# Reading a Minibinder Interface on an Archaeal PUA Domain-Containing Protein

The target is a PUA domain-containing protein from Archaea, and the binder is a 92-residue minibinder.

Target sequence: MPKDDSLLTAAETMANEWSVRKRRPVRRKHIAPLLKRLEVDLAIDLNVDGAFLEMAEYGPWSMVFVDRTPLVFELVDEDDERRVFLTLRGFLGHMDAMKWVEVDHGAIPFLMNGADCMVAGVHASEPSVKAGDLVWIRDMTHKRPLALGWAMDDGEIMVEKTKGKGIKTVHWVGDELWEME

Starting binder sequence: SLLEKLFNDVDNDEEIKKLSDKIKKKIKERVKLQVEYLKTGSEEIMEEIAKAFYKIRLMAGKKGREKIKKILDNVMKKVFKEVKEFEEKENQ

This is the structural model for those sequences.
């Protein structure tokens, strides 16, 4: 089953049709289970103490704003599984997170222009990456987040392949979500 | 210099010649910033790259966004090639 087609459609919908809806303040305890899931999945320590917290809808996604910046999103995949991830602005504060894929310098301009990540550009992958995961893509030299999306192969396989798409991009530096106010 | 060569390549590109001076200026800005990002990894430069075409992308229709993306992809192929060639000559 190619889950990838729904992801591409969602990304195009986000670029063309989505807006922030139902944005409202929330209490920390309301989002605590979501944040704990994210902390476990990415092996990070989130700290929102004292922050102004909001939730909103963004297309089919739920989002959490921390001090007015969208840092977390939740979606339901094609298998009805809840998936929680950081936005790229969230990864700026958690560059030690798991689920990374590193790309060489040649890939950077294309990823920052919204392209899917081709396996030819993949330099390394965090060992736990599996096909079907949400992953974030970082610069091999500077470790900066560039894009994120759905892994189409296990990380080990992506590193070895020479042709084809490796990651279907959902969100990238310079898209509408990155520039959201 | 490298930037002078890259800007000359932008000015002589057949697809870019069809674009307004405003868009051409933004392409040159993106080229300069991309070269600087490759050297520095600066978050501030990353933000400037992101902003370079954002407003134009918002005002463009779906076809306009696809055209801008294709143009930038083609330009960045040339930029990456020129940067590699420049670095190789400096190491000789």
């Amino acid at each position: 089953m190619p889950k990838d087609d729904s992801l591409l459609t969602a990304a195009e919908t986000m670029a063309n049709e989505w807006s922030v809806r139902k944005r409202r303040p929330v209490r920390r305890k309301h989002i605590a289970p979501l944040l704990k899931r994210l902390e476990v999945d990415l092996a990070i320590d989130l700290n929102v103490d004292g922050a102004f917290l909001e939730m909103a809808e963004y297309g089919p996604w739920s989002m959490v704003f921390v001090d007015r910046t969208p840092l977390v999103f939740e979606l339901v995949d094609e298998d009805d599984e809840r998936r929680v991830f950081l936005t790229l602005r969230g990864f700026l504060g958690h560059m030690d997170a798991m689920k990374w894929v590193e790309v060489d310098h040649g890939a950077i301009p294309f990823l920052m222009n919204g392209a899917d990540c081709m396996v030819a550009g993949v330099h390394a992958s965090e060992p736990s990456v599996k096909a079907g995961d949400l992953v974030w893509i970082r610069d091999m030299t500077h470790k900066r987040p560039l894009a994120l999306g759905w892994a189409m192969d296990d990380g080990e396989i992506m590193v070895e392949k020479t042709k084809g798409k490796g990651i279907k991009t959902v969100h990238w530096v310079g898209d509408e979500l990155w520039e959201m106010e | 210099s490298l930037l002078e060569k890259l800007f000359n390549d932008v000015d002589n590109d057949e697809e870019i010649k069809k674009l307004s001076d405003k868009i051409k200026k933004k392409i040159k800005e993106r080229v300069k910033l991309q070269v600087e990002y490759l050297k520095t990894g600066s978050e501030e430069i990353m933000e400037e790259i992101a902003k370079a075409f954002y407003k134009i992308r918002l005002m463009a229709g779906k076809k306009g966004r696809e055209k801008i993306k294709k143009i930038l992809d083609n330009v960045m192929k040339k930029v990456f090639k020129e940067v590699k060639e420049f670095e190789e000559k400096e190491n000789q």

Every structure and every outcome below is computed, a reasonable guess from a structure prediction model and not a laboratory measurement.

## Helix 2, the loop after it, and the ends of helices 3 and 4

Step 1 tries Thr40Lys + Arg65Gln on the starting design, which is the first parent sequence. The pair is disfavored by the calculation, by a plain margin, so the parent sequence stays. Binder residue 40, on helix 2, only brushes the target's His142 before and after. On helix 4, Arg65 lightly touches the target's Ala15 and Asn16, and Gln65 holds no lasting contact. Elsewhere, the backbone of the binder's Gly41 loses its hydrogen bond to His142, while Arg30 gains one to the target's Asn113. Perhaps the shorter Gln simply reaches less far, but the two changes cannot be separated.

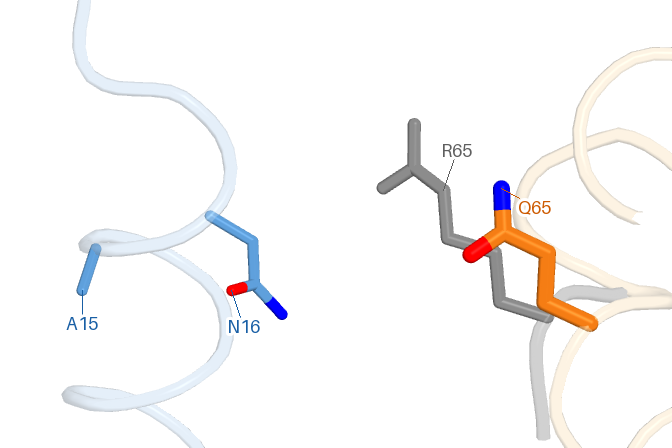
Close-up of Arg65Gln, with the old side chain in gray, the new one in orange and the target's Ala15 and Asn16 in blue. Throughout, dashed lines are the polar contacts of just the one model drawn; only those that persist from model to model count as bonds in the text.

Step 2 tries Arg30Glu + Arg57Leu. Predicted affinity falls by a large margin, and neither change is kept. In the parent sequence, Arg30 on helix 2 hydrogen-bonds to the backbone of the target's Pro109. Arg57 on helix 3 does the same with the backbone of Gly174 and also forms a salt bridge with the target's Glu176. Glu30 keeps only a faint touch on Pro109, and Leu57 rests on the target's Leu7 in a shifted pose. A likely reason is that leucine, having no charge, cannot pair with Glu176, though Arg30Glu may share the blame.

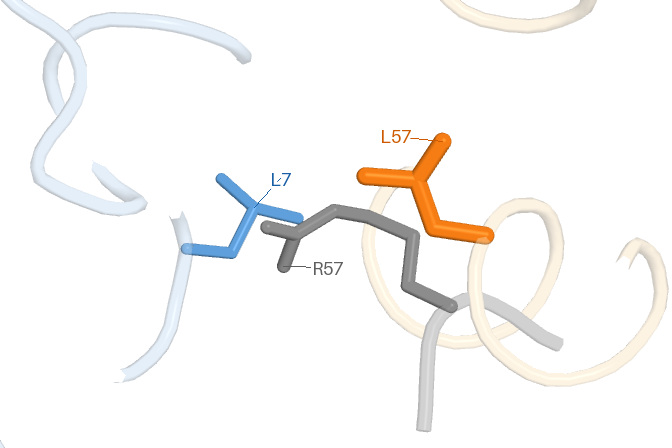
Close-up of Arg57Leu, with the old binder laid onto the new pose and the target's Leu7 shown.

Step 3 tries Thr40Ala + Glu43Met, and the modelled interface plainly deteriorates. The parent sequence is unchanged. Glu43, at the start of helix 3, forms a salt bridge with the target's Arg144. Met43 gives that up and nestles against the target's Leu92 and Trp178 instead, while the binder's Met46 loses its own contact with Trp178. Residue 40 still does little more than graze His142. The new greasy contacts may not repay the lost charge pairing, but this remains an inference from a paired test.

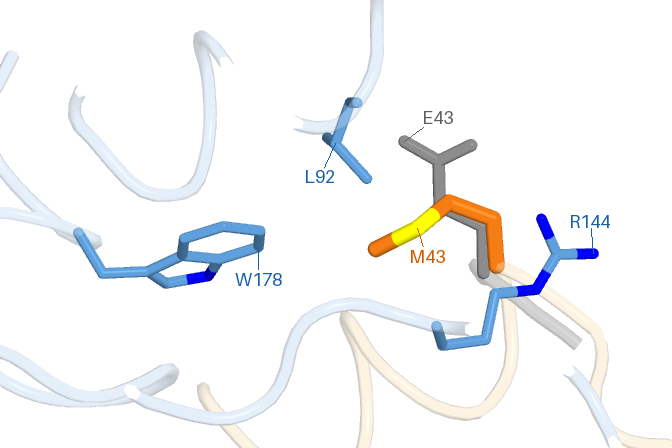
Close-up of Glu43Met, with the target's Leu92, Arg144 and Trp178 shown.

## The target-facing side of helix 3

Step 4 is a single change, Tyr54Asn, and it is predicted to impair binding severely. The parent sequence keeps its tyrosine. Tyr54 sits on helix 3 and lies against the target's Glu176 and Glu179. With Asn54, the model no longer settles on a trustworthy placement, so there are no new contacts to interpret. Asparagine is smaller and has no aromatic ring, which may leave this patch poorly covered. Because nothing else changes, the loss belongs to this position alone.

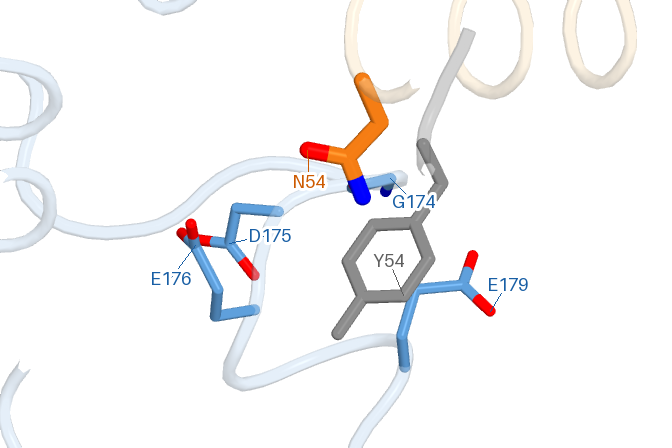
Close-up of Tyr54Asn, with the target's Gly174, Asp175, Glu176 and Glu179 shown.

Step 5 tries Arg30Thr + Met46Asp. The combination is computed to be strongly unfavorable and is dropped. Arg30 brings its hydrogen bond to the Pro109 backbone. Met46, on helix 3, is in contact with the target's Arg144, Val173 and Trp178. The model is unsure where the altered binder sits, so contacts for Thr30 and Asp46 cannot be read. A charged aspartate probably fits badly beside Val173 and Trp178, even with Arg144 nearby, but the test does not isolate it from Arg30Thr.

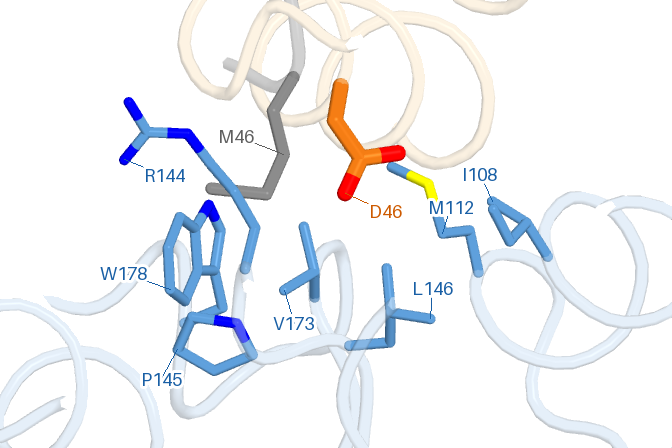
Close-up of Met46Asp, with the variant laid onto the earlier design's pose and the target's Ile108, Met112, Arg144, Pro145, Leu146, Val173 and Trp178 shown.

Step 6 tries Lys51Met + Arg57Glu, and the modelled interface deteriorates greatly. Both changes are set aside. Lys51 has only a slight contact with the target's Glu179, whereas Arg57 holds both the Gly174 backbone and Glu176. Once more the prediction gives no dependable pose. Glu57 would place a negative charge where the parent sequence has a positive one facing Glu176, so repulsion is a reasonable suspicion. The part played by Lys51Met stays unknown.

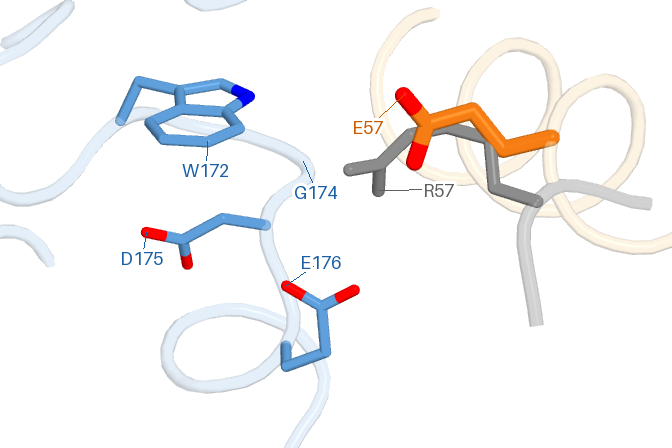
Close-up of Arg57Glu, with the variant laid onto the earlier design's pose and the target's Trp172, Gly174, Asp175 and Glu176 shown.

Step 7 tries Ala50Lys + Asp73Leu. Predicted affinity falls sharply, and the parent sequence carries on as before. Ala50, on helix 3, is a small residue against the target's Val173. Asp73, on helix 4, touches the target's Phe110 and hydrogen-bonds to Asn113. The altered complex has no reliable placement. Lysine is much larger than alanine and carries a charge, so it may not fit against Val173. Losing the aspartate could matter too, and the pair cannot tell us which change weighs more.

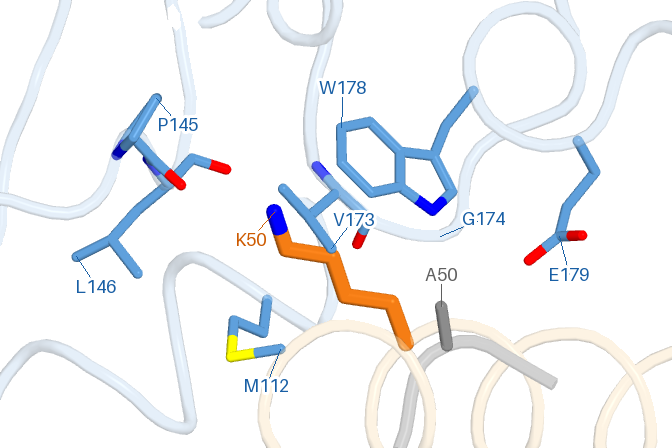
Close-up of Ala50Lys, with the variant laid onto the earlier design's pose and the target's Met112, Pro145, Leu146, Val173, Gly174, Trp178 and Glu179 shown.

## Flanking positions on helices 2 and 4

Step 8 tries Arg30Leu + Arg65Glu. The pair is favored by the calculation, by a plain margin, and both changes enter the parent sequence. The direct contacts do not explain this. Leu30 has no lasting contact in place of Arg30's hydrogen bond, and Glu65 lies near the target's Glu176, a like charge. The pose shifts, however: the binder's Tyr37 now meets the target's His105 and Pro109, and Glu43 meets His142. Tyr37 gives up its hydrogen bond to the target's Asp139, and Gly41 its backbone bond to His142. The gain may come from this resettling, and it belongs to the pair.

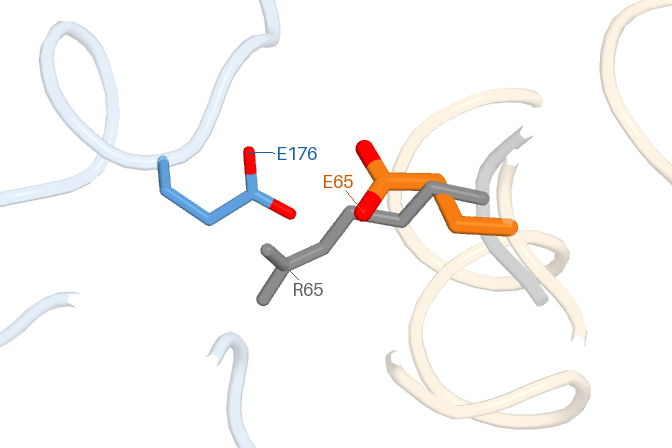
Close-up of Arg65Glu, with the old binder laid onto the new pose and the target's Glu176 shown.

Step 9 tries Phe53Gly + Lys62Ile, and predicted affinity stays about level. Neither change is adopted. Phe53, on helix 3, covers the target's Met112 and Asn113, and Gly53 has no side chain to do so. Lys62, near the start of helix 4, lies along the target's Asn16, while Ile62 reaches Thr13, Met14 and Ala15. The pose shifts again, and the backbone bond to Asn113 passes from the binder's Lys69 to Leu72. New contacts at residue 62 may offset those lost at residue 53, but two changes at once leave that open.

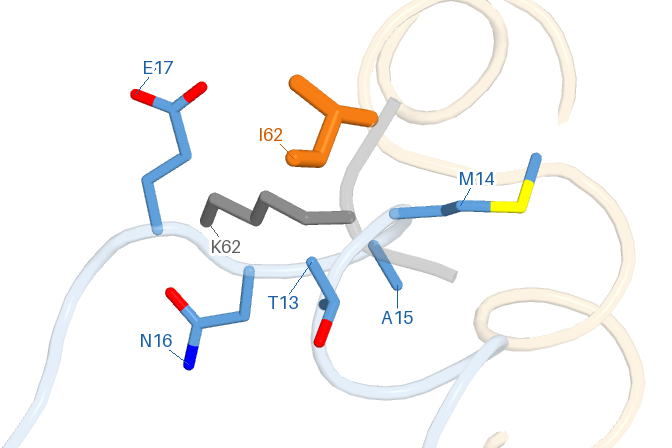
Close-up of Lys62Ile, with the target's Thr13, Met14, Ala15, Asn16 and Glu17 shown.

## Aromatic positions on helices 2 and 3

Step 10 tries Tyr54Phe + Lys63Pro. The pair is predicted to impair binding, plainly though not drastically, and the parent sequence stands. Tyr54 now spans the target's Gly174, Asp175, Glu176 and Glu179. Phe54 keeps the two glutamates and loses the other two contacts. Residue 63, on helix 4, has no steady contact with the target either way. Proline tends to disrupt helices, so Lys63Pro could do harm without touching the target, and the missing tyrosine hydroxyl cannot be blamed with confidence.

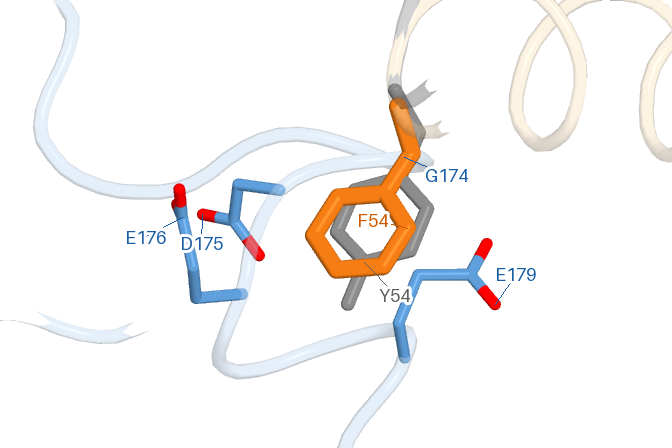
Close-up of Tyr54Phe, with the target's Gly174, Asp175, Glu176 and Glu179 shown.

Step 11 makes one change, Phe53Tyr, which is computed to be very unfavorable. Phenylalanine remains in the parent sequence. Phe53 rests on the target's Met112 and Asn113. Tyr53 contacts Pro109, Phe110 and Asn113 in a different pose, and Met112 is left out. The two side chains differ only by a hydroxyl group, so its added polarity and size are the natural suspects.

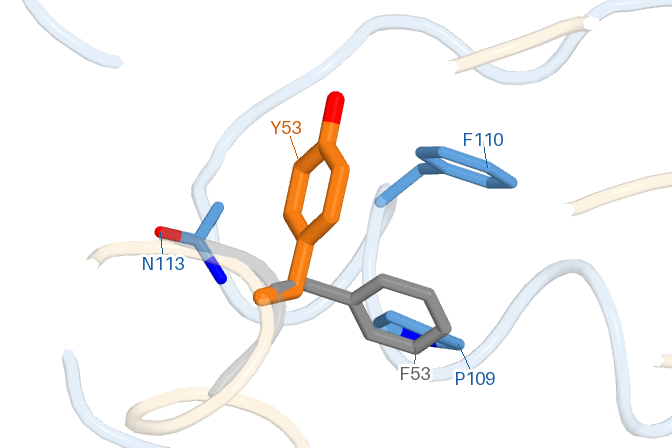
Close-up of Phe53Tyr, with the old binder laid onto the new pose and the target's Pro109, Phe110 and Asn113 shown.

Step 12 is again a single change, Tyr37Ile, on helix 2. The modelled interface plainly improves, and Ile37 joins the parent sequence. Tyr37 touches the target's His105, Ile108 and Pro109, whereas Ile37 keeps only Pro109. Around it, the binder's Met46 gains contact with Asp139, Phe53 with Pro109, and Met76 with Asn113. A smaller, wholly nonpolar side chain may let these neighbors sit closer. That is an inference, but the improvement itself belongs to this one change.

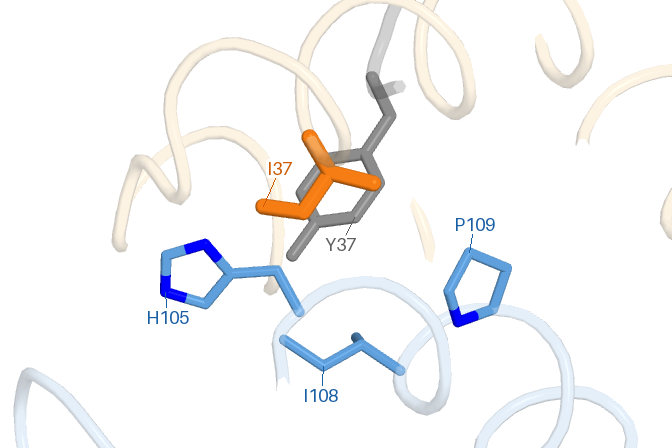
Close-up of Tyr37Ile, with the target's His105, Ile108 and Pro109 shown.

Step 13 tries Met46Lys + Tyr54His, and predicted affinity falls by a large margin. The parent sequence keeps both original residues. Met46 contacts the target's Ile108, Asp139 and Arg144, and Tyr54 rests on Glu179. The model finds no convincing placement for the variant. Lysine would bring a positive charge close to Arg144, a plausible source of repulsion, although Tyr54His may contribute as much.

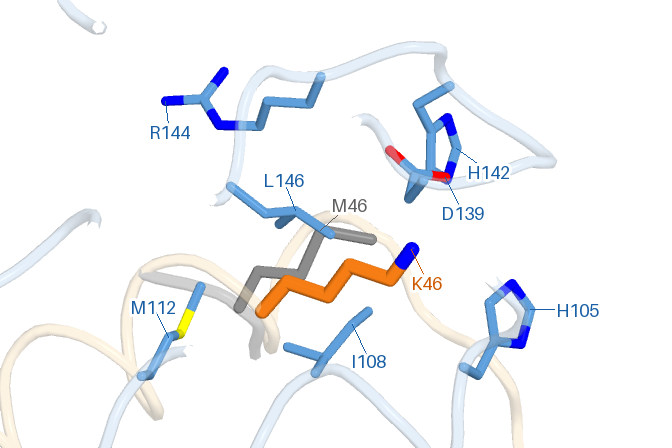
Close-up of Met46Lys, with the variant laid onto the earlier design's pose and the target's His105, Ile108, Met112, Asp139, His142, Arg144 and Leu146 shown.

## Helix 4 and its neighbors on helix 3

Step 14 tries Glu65Ser + Lys69Asn, both on helix 4. The calculation disfavors the pair strongly, and it goes no further. Residue 65 has no steady contact before or after. Lys69 hydrogen-bonds through its backbone to the target's Asn113, and Asn69 retains just a light touch there. The binder's Arg57 turns from the Gly174 backbone toward Asn113, and Glu43 loses His142. The weakened hold on Asn113 may matter, but these contacts only partly account for so large a drop.

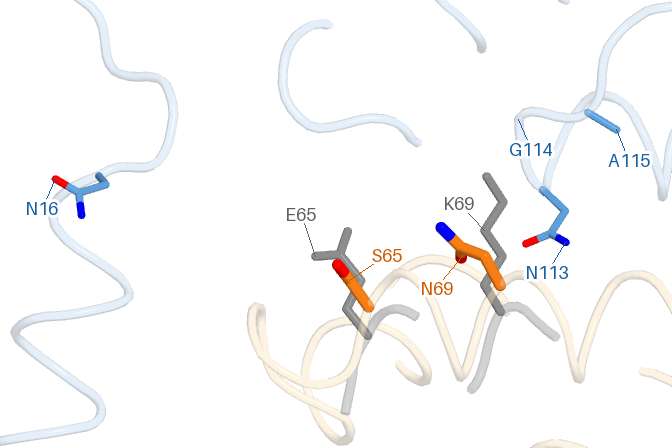
Close-up of Lys69Asn and Glu65Ser, with the target's Asn16, Asn113, Gly114 and Ala115 shown.

Step 15 makes the single change Phe53His, and it is predicted to impair binding severely. Phe53 stays. It covers the target's Pro109, Met112 and Asn113, and His53 loses Pro109. Several neighbors gain contacts, including the binder's Phe80 with Phe110, yet the prediction is still far poorer. Histidine's ring is more polar than phenylalanine's, which may suit this largely nonpolar spot less well.

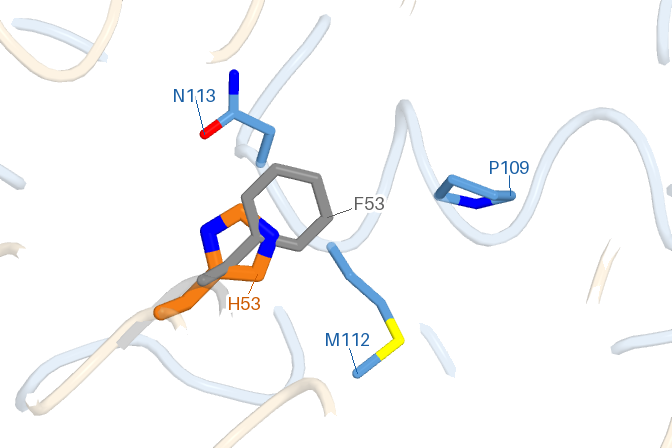
Close-up of Phe53His, with the target's Pro109, Met112 and Asn113 shown.

Step 16 tries Glu47Tyr + Met76Asn. The pair is computed to be favorable, by a plain margin, and both changes are carried forward. On helix 3, Glu47 has a salt bridge with the target's Arg144. Tyr47 replaces it with a hydrogen bond to Arg144 and adds contact with Val173 and Trp178. On helix 4, Met76 touches Pro109, Phe110 and Asn113. Asn76 gives up Asn113 but hydrogen-bonds to the Pro109 backbone. Tyrosine's aromatic ring may suit the surface beside Trp178, though the credit belongs to the two changes together.

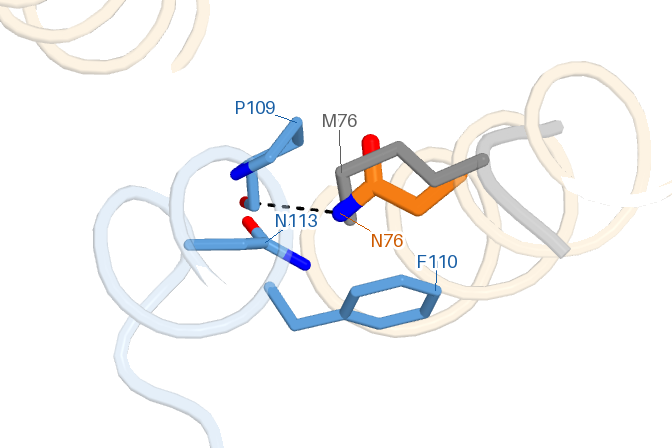
Close-up of Met76Asn, with the target's Pro109, Phe110 and Asn113 shown.

The best design overall is the product of step 16. It carries Arg30Leu + Tyr37Ile + Glu47Tyr + Arg65Glu + Met76Asn, and its predicted affinity is far above that of the starting design.

Final binder sequence: SLLEKLFNDVDNDEEIKKLSDKIKKKIKELVKLQVEILKTGSEEIMYEIAKAFYKIRLMAGKKGEEKIKKILDNVNKKVFKEVKEFEEKENQ

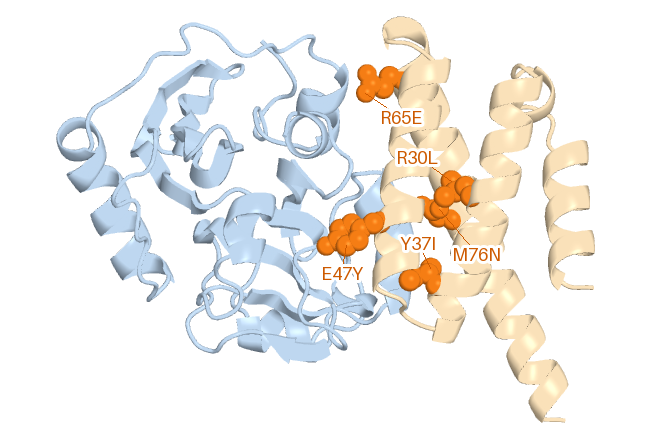
The whole final complex, with the target in pale blue, the binder in pale orange and the side chains that differ from the start as orange spheres.

## What this target wants from a binder

Helix 3 carries most of the modelled interface. The predictions favor phenylalanine at 53, against the target's Pro109, Met112 and Asn113: tyrosine and histidine each fail there alone. The level result for glycine, paired with Lys62Ile, is a reminder that the rest of the interface can sometimes compensate. Tyrosine is favored at 54, beside Glu176 and Glu179. Asparagine fails alone, and phenylalanine and histidine fare worse in pairs.

Arginine at 57 suits acidic Glu176 and the Gly174 backbone, and both pairs that remove it do much worse. Methionine at 46 and small alanine at 50 look worth keeping, since charged replacements appear only in failing pairs. Glutamate at 43 can pair with Arg144, and tyrosine at 47 can meet Arg144, Val173 and Trp178, though neither is tested alone.

On helix 2, a compact nonpolar residue at 37 is favored beside Pro109, on the evidence of a single change. On helix 4, asparagine at 76 can hold the Pro109 backbone, and the backbone at 69 can hold Asn113. Positions 30 and 65 are less clear, because their results depend on the partner change.

What the predictions advise against is charge placed against the nonpolar surface around Val173, negative charge facing Glu176, and polar substitutes for Phe53. They also suggest that counting contacts is not enough: some changes that lose direct contacts do better, and some that gain them do worse.